The target was a DUF1788 domain-containing protein from Actinomycetota; the chain shown may be only one domain of it.

Target sequence: MPLPEALLGIGDRIVEHFDQGGSPPFQLYVYDPSAEWEVRREFAELRLWLGAANRQVNVAAISLARLFWAALEEAGWLESLIEAERAADGDPVALSEVYDAVGEVLRDEPTLPDRVRAELLDVDDRTAVFLYRAGALYPAYRTSSLLDDLRSDLRLPVTLLYPGRVVGDFGLSFMRRCEPAYGYRARIVSRGGDE

The starting design was an 86-residue helical minibinder.

Starting design: MDKKRLEKIYKEIEKLYKKSKNPERKKAYKYLLKGASYILSIANGKYPETWYYKAFISFIIAYAYFKIFGLKMDKSSEEILKEFLS

Modelled complex:
């Protein structure tokens, strides 16, 4: 079963953690945004590889877009979005203000990290967490903040699928267009062939 | 879902948009088309820094129109919302 070498490396590190112990790895898989469909297919193959009889790693795949949507719906924002969209009547400035406002829901309790932790309450100990659809979060919630929060008390390996570009040794440029963010406390792995 | 399937869904929703007479349903389809066009542009390598976020918000607005106004979703609308909001 051919996995990209970079993804196999992520899987090997996860298996190593479960076989040998130690602190759970936090990893970033960085890929060009145009490769989203390929990455989703490659991730489905990695999930099969991890679950094979000789490794038996369960996967909890969590859509960050789904959590954001759930937060908006639970907070009653759907009606407000309709009202704001109608009031904007196609005005791009007014619509931009609506887009800017909705992200605040992720910092109210339950916060985005709280929602990720809630997804993981009943998973077994041999579970690897994969966070995807991170594109929905920018600029509403910094992914580095999410990982730092989870790292403080989550005892499972975590991999974030990140649409962007590695800049220098430790910088990440979201969508290959944003100013690099630094301070990720995670192992950064680039998908090969992304230029 | 893949790029080719999304292109097919786009054309199906475009037809539904043109046929629809209910103004709220037309809004839902308009925002599905808007979100899908952002995603397709990203797939084609044309992605300003906020286009994923704009696609996501477009899909949420479409969903809000379907839900708040009690509109039955066709299969294509369900498929695209399931793909990008699930």
């Amino acid at each position: 079963m051919p996995l990209p070498e970079a993804l196999l490396g992520i899987g090997d590190r996860i298996v190593e953690h479960f076989d040998q112990g130690g602190s759970p790895p936090f990893q970033l898989y960085v890929y060009d945004p145009s490769a989203e469909w390929e990455v989703r297919r490659e991730f489905a193959e990695l999930r099969l590889w991890l679950g094979a009889a000789n490794r038996q790693v369960n996967v909890a795949a969590i859509s960050l877009a789904r959590l954001f949507w759930a937060a908006l719906e639970e907070a009653g924002w759907l009606e407000s979005l309709i009202e704001a969209e109608r009031a904007a009547d196609g005005d791009p400035v007014a619509l931009s203000e609506v887009y800017d406002a909705v992200g605040e829901v992720l910092r109210d309790e339950p916060t985005l990290p709280d929602r990720v932790r809630a997804e993981l309450l009943d998973v077994d100990d041999r579970t690897a967490v994969f966070l995807y659809r991170a594109g929905a979060l920018y600029p509403a919630y910094r992914t580095s903040s999410l990982l730092d929060d989870l790292r403080s008390d989550l005892r499972l390996p975590v991999t974030l699928l990140y649409p962007g570009r590695v800049v220098g040794d430790f910088g990440l440029s979201f969508m290959r267009r944003c100013e690099p963010a630094y301070g990720y406390r995670a192992r950064i792995v680039s998908r090969g062939g992304d230029e | 879902m893949d790029k080719k399937r999304l292109e097919k869904i786009y054309k199906e929703i475009e037809k539904l948009y043109k046929k629809s007479k209910n103004p709220e349903r037309k809004k839902a389809y308009k925002y599905l088309l808007k979100g899908a066009s952002y995603i397709l542009s990203i797939a084609n390598g044309k992605y300003p820094e906020t286009w994923y976020y704009k696609a996501f918000i477009s899909f949420i607005i479409a969903y809000a129109y379907f839900k708040i106004f009690g509109l039955k979703m066709d299969k294509s609308s369900e498929e695209i919302l399931k793909e990008f909001l699930s």

Every structure here was modelled, and every effect on binding was read from a computed judgement of the interface; nothing was measured at the bench.

The starting design laid its third helix along the target. From that helix, Y53 and F56 reached a pocket lined by target F68, A65 and P139, while I60 and Y63 covered target W69. Further along, A64, Y65 and F69 met target I82, and K67 paired with target E73. Around this core, the binder's Y47 loop sat by target D32 and P33, its second helix offered K27 and Y31 to target E85, and its fourth helix placed L85 on target W69 and E83 beside target R40 and R133. Each design below changed one or more of these residues, always starting from the current lead.

The first design carried I61->K, in the middle of helix 3. It was predicted to weaken binding, so the starting design stayed the current lead. I61 had rested on target E85; K61 kept that contact and added a hydrogen bond to target Y99. Those gains did not pay off, perhaps because a charged side chain is costly to bury.

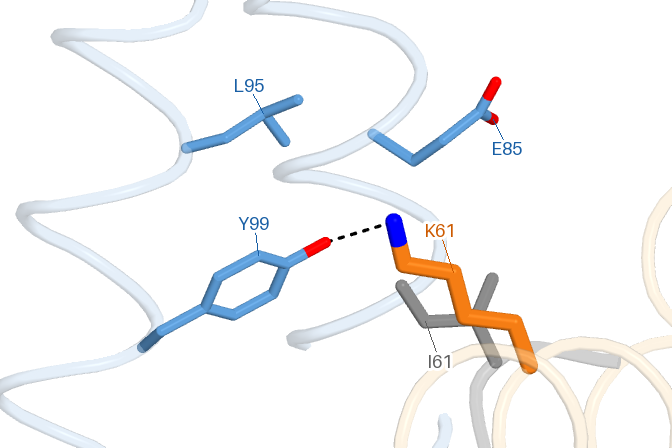
Close-up of I61->K with target E85, L95 and Y99; the old side chain is gray, the new one orange and the target's residues blue. Each close-up shows one of several predicted models, with close polar atoms joined by dashes; the description keeps to bonds found in a majority of the models.

The second design combined I39->T/I60->V/L85->V, on helices 2, 3 and 4. Its predicted affinity was higher, and it became the current lead. T39 still touched target W37, V60 still covered target W69 and L72, and V85 still met target W69. A few contacts elsewhere were lost, including the hydrogen bond from Y52 to target E36. The contacts therefore don't explain the gain. Slimmer side chains may have fitted better, but the three swaps came together and none can claim the credit.

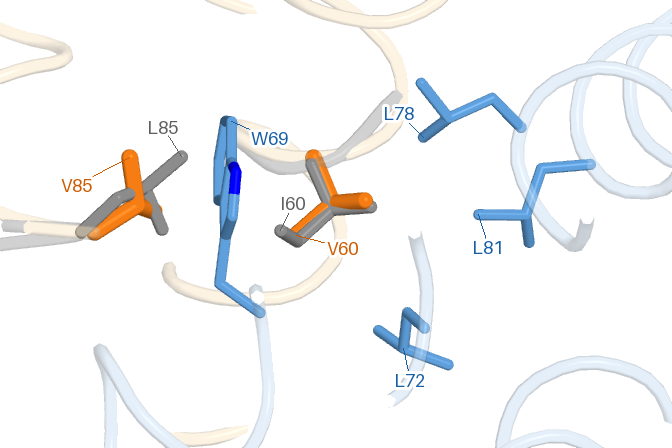
Close-up of I60->V and L85->V with target W69, L72, L78 and L81.

Next came A64->V, on helix 3 where the binder's backbone runs close to target L78 and I82. The predicted effect was strongly negative, and the current lead was kept. V64 held both contacts and added target W69, yet neighbouring V60 let go of target L72 and Y63 of target L78. The likely reading is that the extra bulk crowded a tight spot.

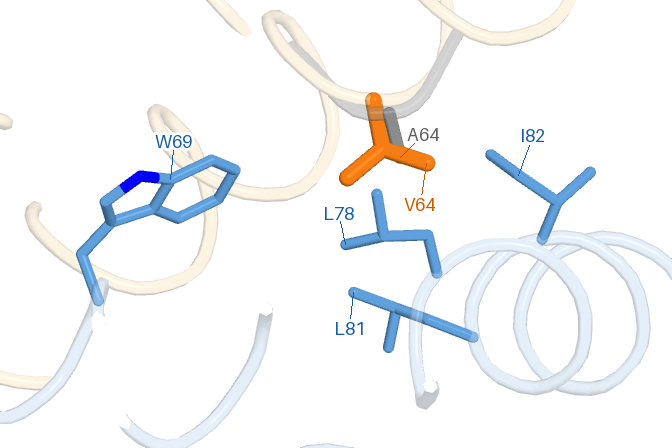
Close-up of A64->V with target W69, L78, L81 and I82.

Another design took I42->R/Y53->Q/I61->L, one swap on helix 2 and two on helix 3. It underperformed the current lead in silico, which stayed in place. Y53 had filled the pocket of target F68, Y99, P139 and A140 and bonded to the backbone of Y99; Q53 kept only target Y138 and P139. R42 traded target P33 for W37, while L61 sat more firmly on target L81 and E85. Losing the aromatic ring at 53 probably hurt, though the swaps cannot be separated.

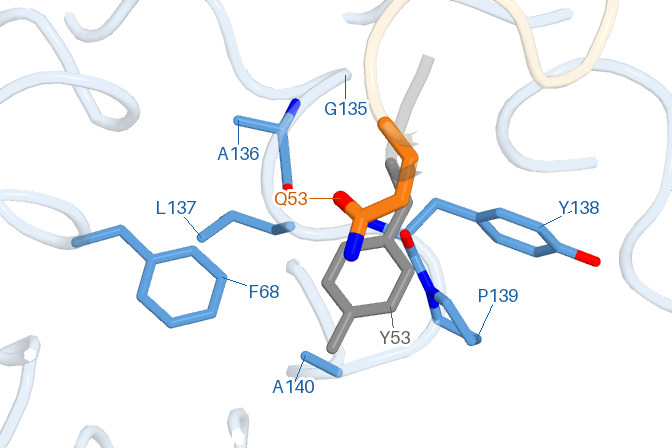
Close-up of Y53->Q with target F68, G135, A136, L137, Y138, P139 and A140.

The design with Y47->P/Y63->S/K67->R touched the loop before helix 3 and two positions on that helix. It was predicted to destabilize the complex badly, and the current lead held. Y47 had hydrogen-bonded to target D32 and lain against P33, R176 and R177; P47 only grazed that area. S63 kept target W69 but lost L78, and R67 preserved the salt bridge to target E73. Proline cannot replace tyrosine's ring or hydroxyl, a plausible part of the loss, but this design doesn't isolate it.

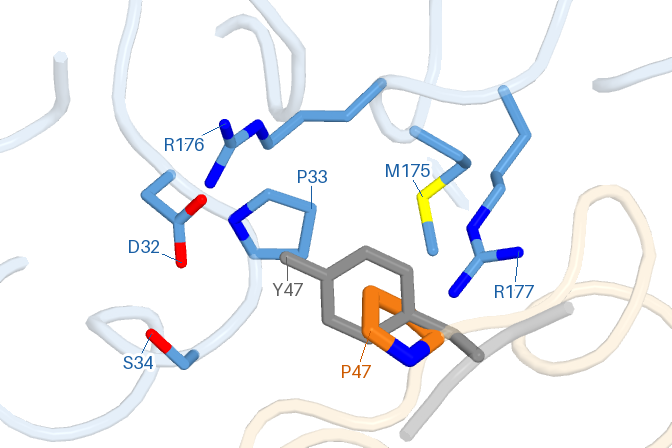
Close-up of Y47->P with target D32, P33, S34, M175, R176 and R177.

Y63->Q was then tried alone, on the stretch of helix 3 facing target W69. It outperformed the current lead in silico and took its place. Q63 still lay on target W69 but gave up L78. Elsewhere, Y53 gained a hydrogen bond to the backbone of target G103 and S58 one to target Y99, while F56 and V60 each dropped a contact. A polar side chain may suit this rim better than a large ring, though the contacts don't settle it.

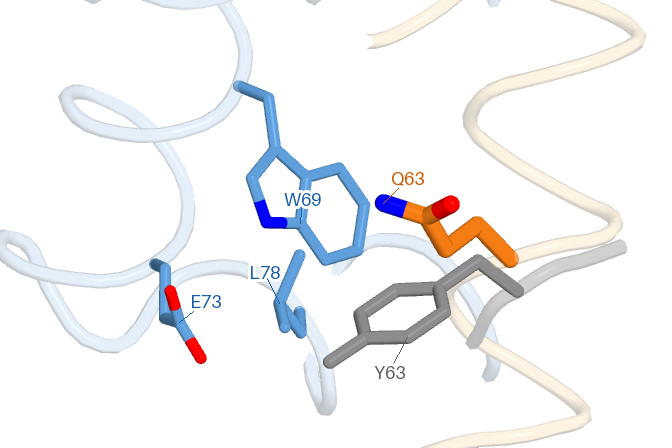
Close-up of Y63->Q with target W69, E73 and L78.

Y65->V changed a helix 3 tyrosine that rested on target I82 and hydrogen-bonded to target E85. Predicted affinity was far lower, and the current lead remained. V65 kept I82 but, having no hydroxyl, could not keep the bond to E85. The nearby salt bridge between the binder's E24 and target R86 disappeared too. Since this was a lone swap, the loss of that polar anchor is a reasonable explanation.

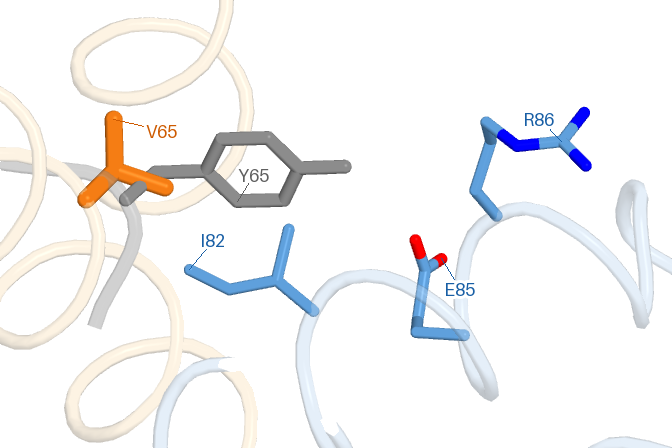
Close-up of Y65->V with target I82, E85 and R86.

V85->A trimmed the helix 4 residue that sat on target W69. It was predicted to weaken binding, and the current lead was unchanged. A85 still touched W69, and F56 and V60 even gained contacts, while Y53 lost its bond to the backbone of target G103. The smaller side chain probably covered the tryptophan less fully.

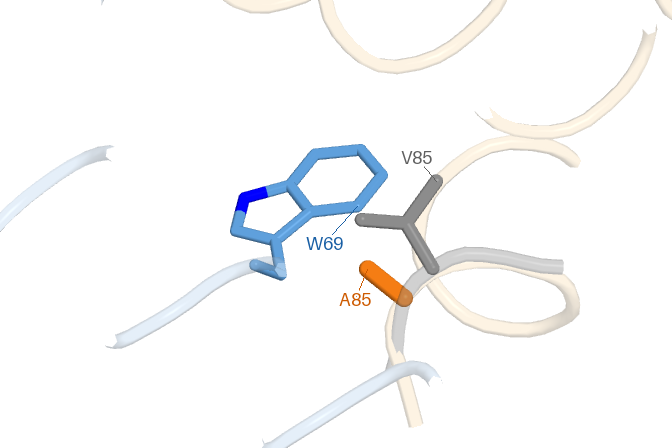
Close-up of V85->A with target W69.

The design carrying Y47->D/F56->A/V60->L altered the loop and two greasy contacts on helix 3. It was predicted to destabilize the complex severely, so the current lead stood. D47 lost hold of the target altogether, and an acid beside target D32 would be expected to repel. A56 abandoned target A65, F68 and A136, which F56 had covered. L60 reached more of the target, adding L72 and L81 to W69, but that did not rescue the design.

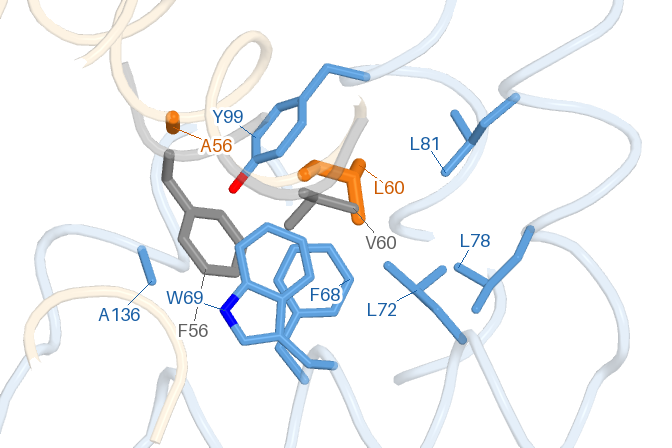
Close-up of V60->L and F56->A with target F68, W69, L72, L78, L81, Y99 and A136.

S58->D changed a small polar residue on helix 3 that hydrogen-bonded to target Y99. Predicted affinity was essentially unchanged, and the current lead was retained. D58 made the same bond, which fits the flat result: either side chain could serve this tyrosine.

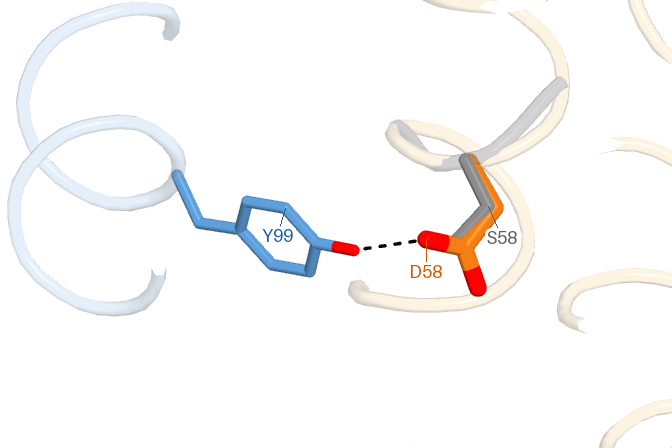
Close-up of S58->D with target Y99.

With Y47->F/F56->M/S58->G, the loop and two helix 3 positions changed again. The predicted effect was strongly negative, and the current lead persisted. F47 kept its ring against target P33 but lost the hydroxyl and its bond to D32. M56 held only target A136, and G58, with no side chain, lost target Y99. Each loss may have contributed; the design can't rank them.

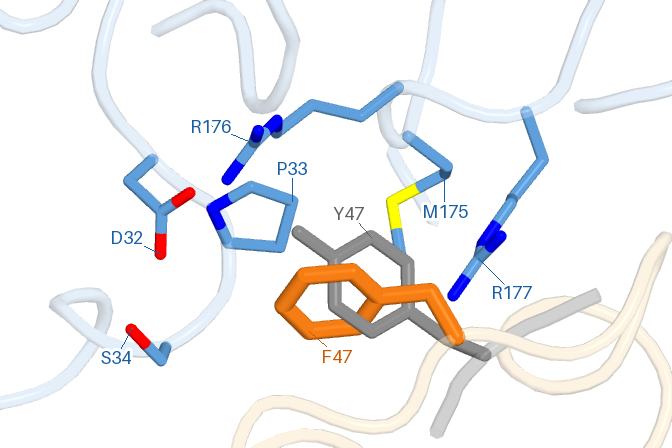
Close-up of Y47->F with target D32, P33, S34, M175, R176 and R177.

K3->V/Y53->H/F69->L spread its swaps over helix 1 and both ends of helix 3. It was predicted to weaken binding greatly, leaving the current lead as it was. V3 settled on target W37, where K3 had made only slight contact. H53 kept target Y138 and P139 but lost F68, A140 and the bonds to the backbone of Y99 and G103, while L69 slipped off target I82. Histidine's smaller, more polar ring may fill the pocket poorly, though F69->L clouds the case.

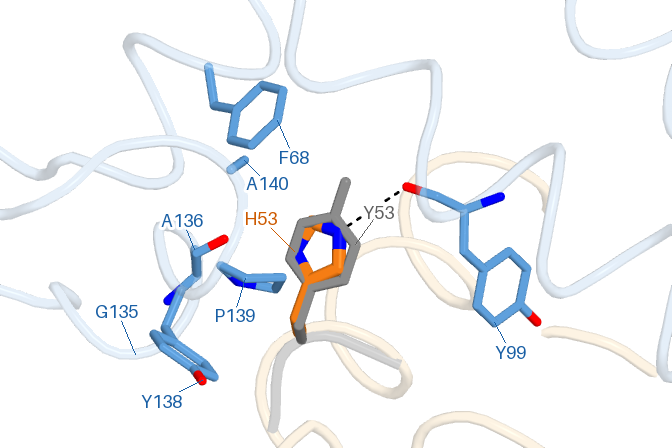
Close-up of Y53->H with target F68, Y99, G135, A136, Y138, P139 and A140.

F56->I tested that helix 3 pocket position alone. It underperformed in silico, and the current lead stayed. I56 kept target A65 and A136 but lost F68, and S58 lost its bond to target Y99. An aromatic ring seems to suit F68 better than a branched aliphatic chain.

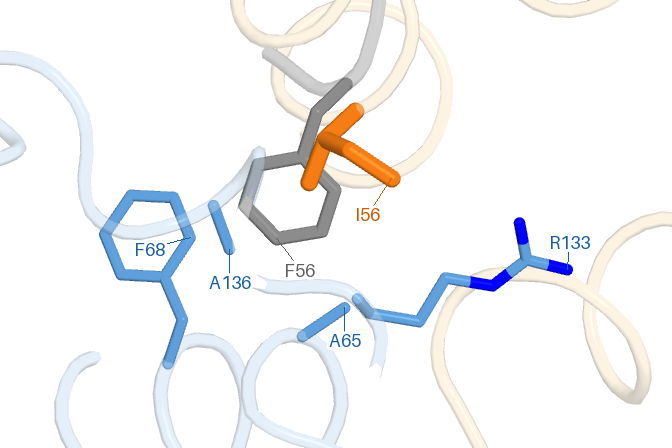
Close-up of F56->I with target A65, F68, R133 and A136.

K3->P/Q63->L/I68->V joined a helix 1 swap to two on helix 3. Predicted affinity was lower, and the current lead was kept. P3 gained a firmer hold on target W37, L63 still lay on W69, and V68 kept target L78, E79 and I82. Away from the swaps, L6 lost target W37. The local contacts don't explain the drop, and no single swap can be blamed.

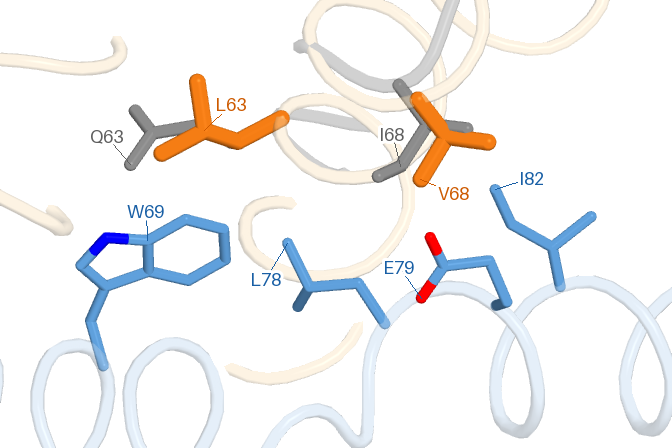
Close-up of I68->V and Q63->L with target W69, L78, E79 and I82.

Y52->F removed a hydroxyl at the start of helix 3. The predicted effect was neutral, and the current lead did not change. F52 kept target G135 and M175 and added P33. In the current lead, Y52 made no hydrogen bond to the target, so there was little to lose.

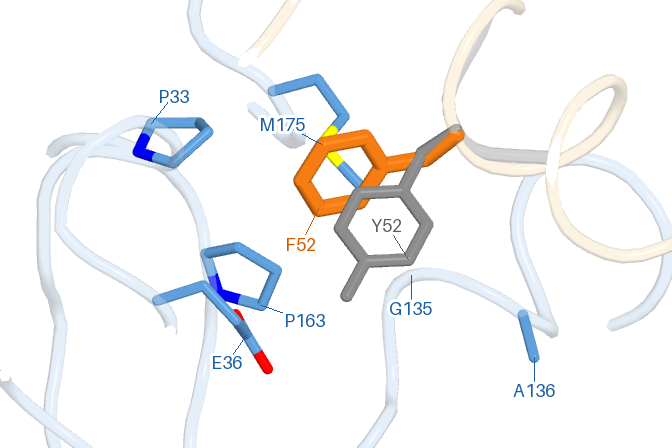
Close-up of Y52->F with target P33, E36, G135, A136, P163 and M175.

A64->F put a large ring where helix 3 runs close to the target. It was predicted to destabilize the complex strongly, and the current lead survived. F64 touched the same target L78 and I82 as alanine, while S58 lost its bond to target Y99 and K27 its packing on target E85. Size again looks like the problem.

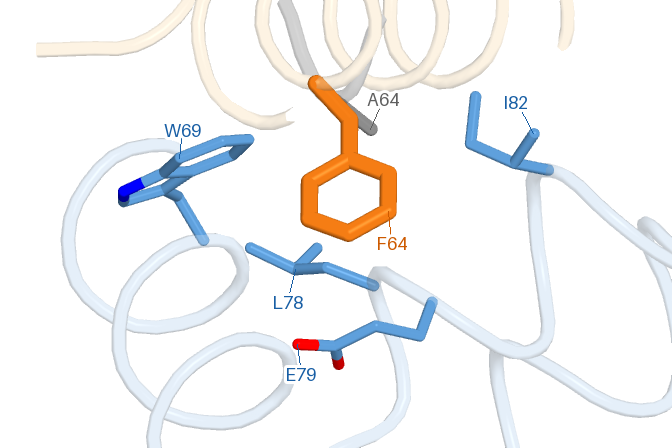
Close-up of A64->F with target W69, L78, E79 and I82.

The overall best was thus the starting design with I39->T, I60->V, Y63->Q and L85->V, and it is predicted to bind better than the start.

Final design: MDKKRLEKIYKEIEKLYKKSKNPERKKAYKYLLKGASYTLSIANGKYPETWYYKAFISFVIAQAYFKIFGLKMDKSSEEILKEFVS

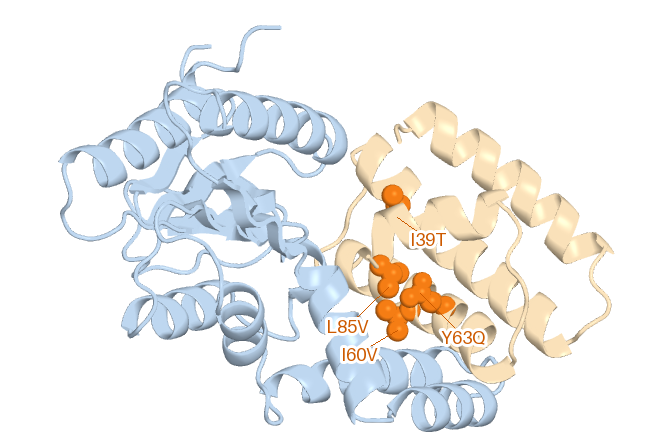
The whole final complex, with the target pale blue, the binder pale orange and the side chains that differ from the start as orange spheres.

What, then, does this target want from a binder? The predictions favor a third helix that carries most of the interface. At 56 they favor phenylalanine for the pocket of target A65, F68 and A136: isoleucine alone was worse, and alanine and methionine fell within designs that failed badly. Tyrosine looks best at 53 and at 47, although every alternative there came with other swaps. At 65, the tyrosine that reaches target E85 should stay, on the evidence of a lone swap.

Position 64 calls for something small, since both valine and phenylalanine were much worse alone. Against target W69, valine at 85 beat alanine, and valine at 60 belonged to a design that improved. Glutamine at 63 helped by itself, while serine and leucine there appeared only in weaker combinations. Position 61 is better left as isoleucine than given a lysine's charge. Positions 52 and 58 tolerated the single swaps tried, so they offer some freedom. Above all, avoid bulk at 64, an acid facing target D32, and the loss of aromatic rings from the central pocket.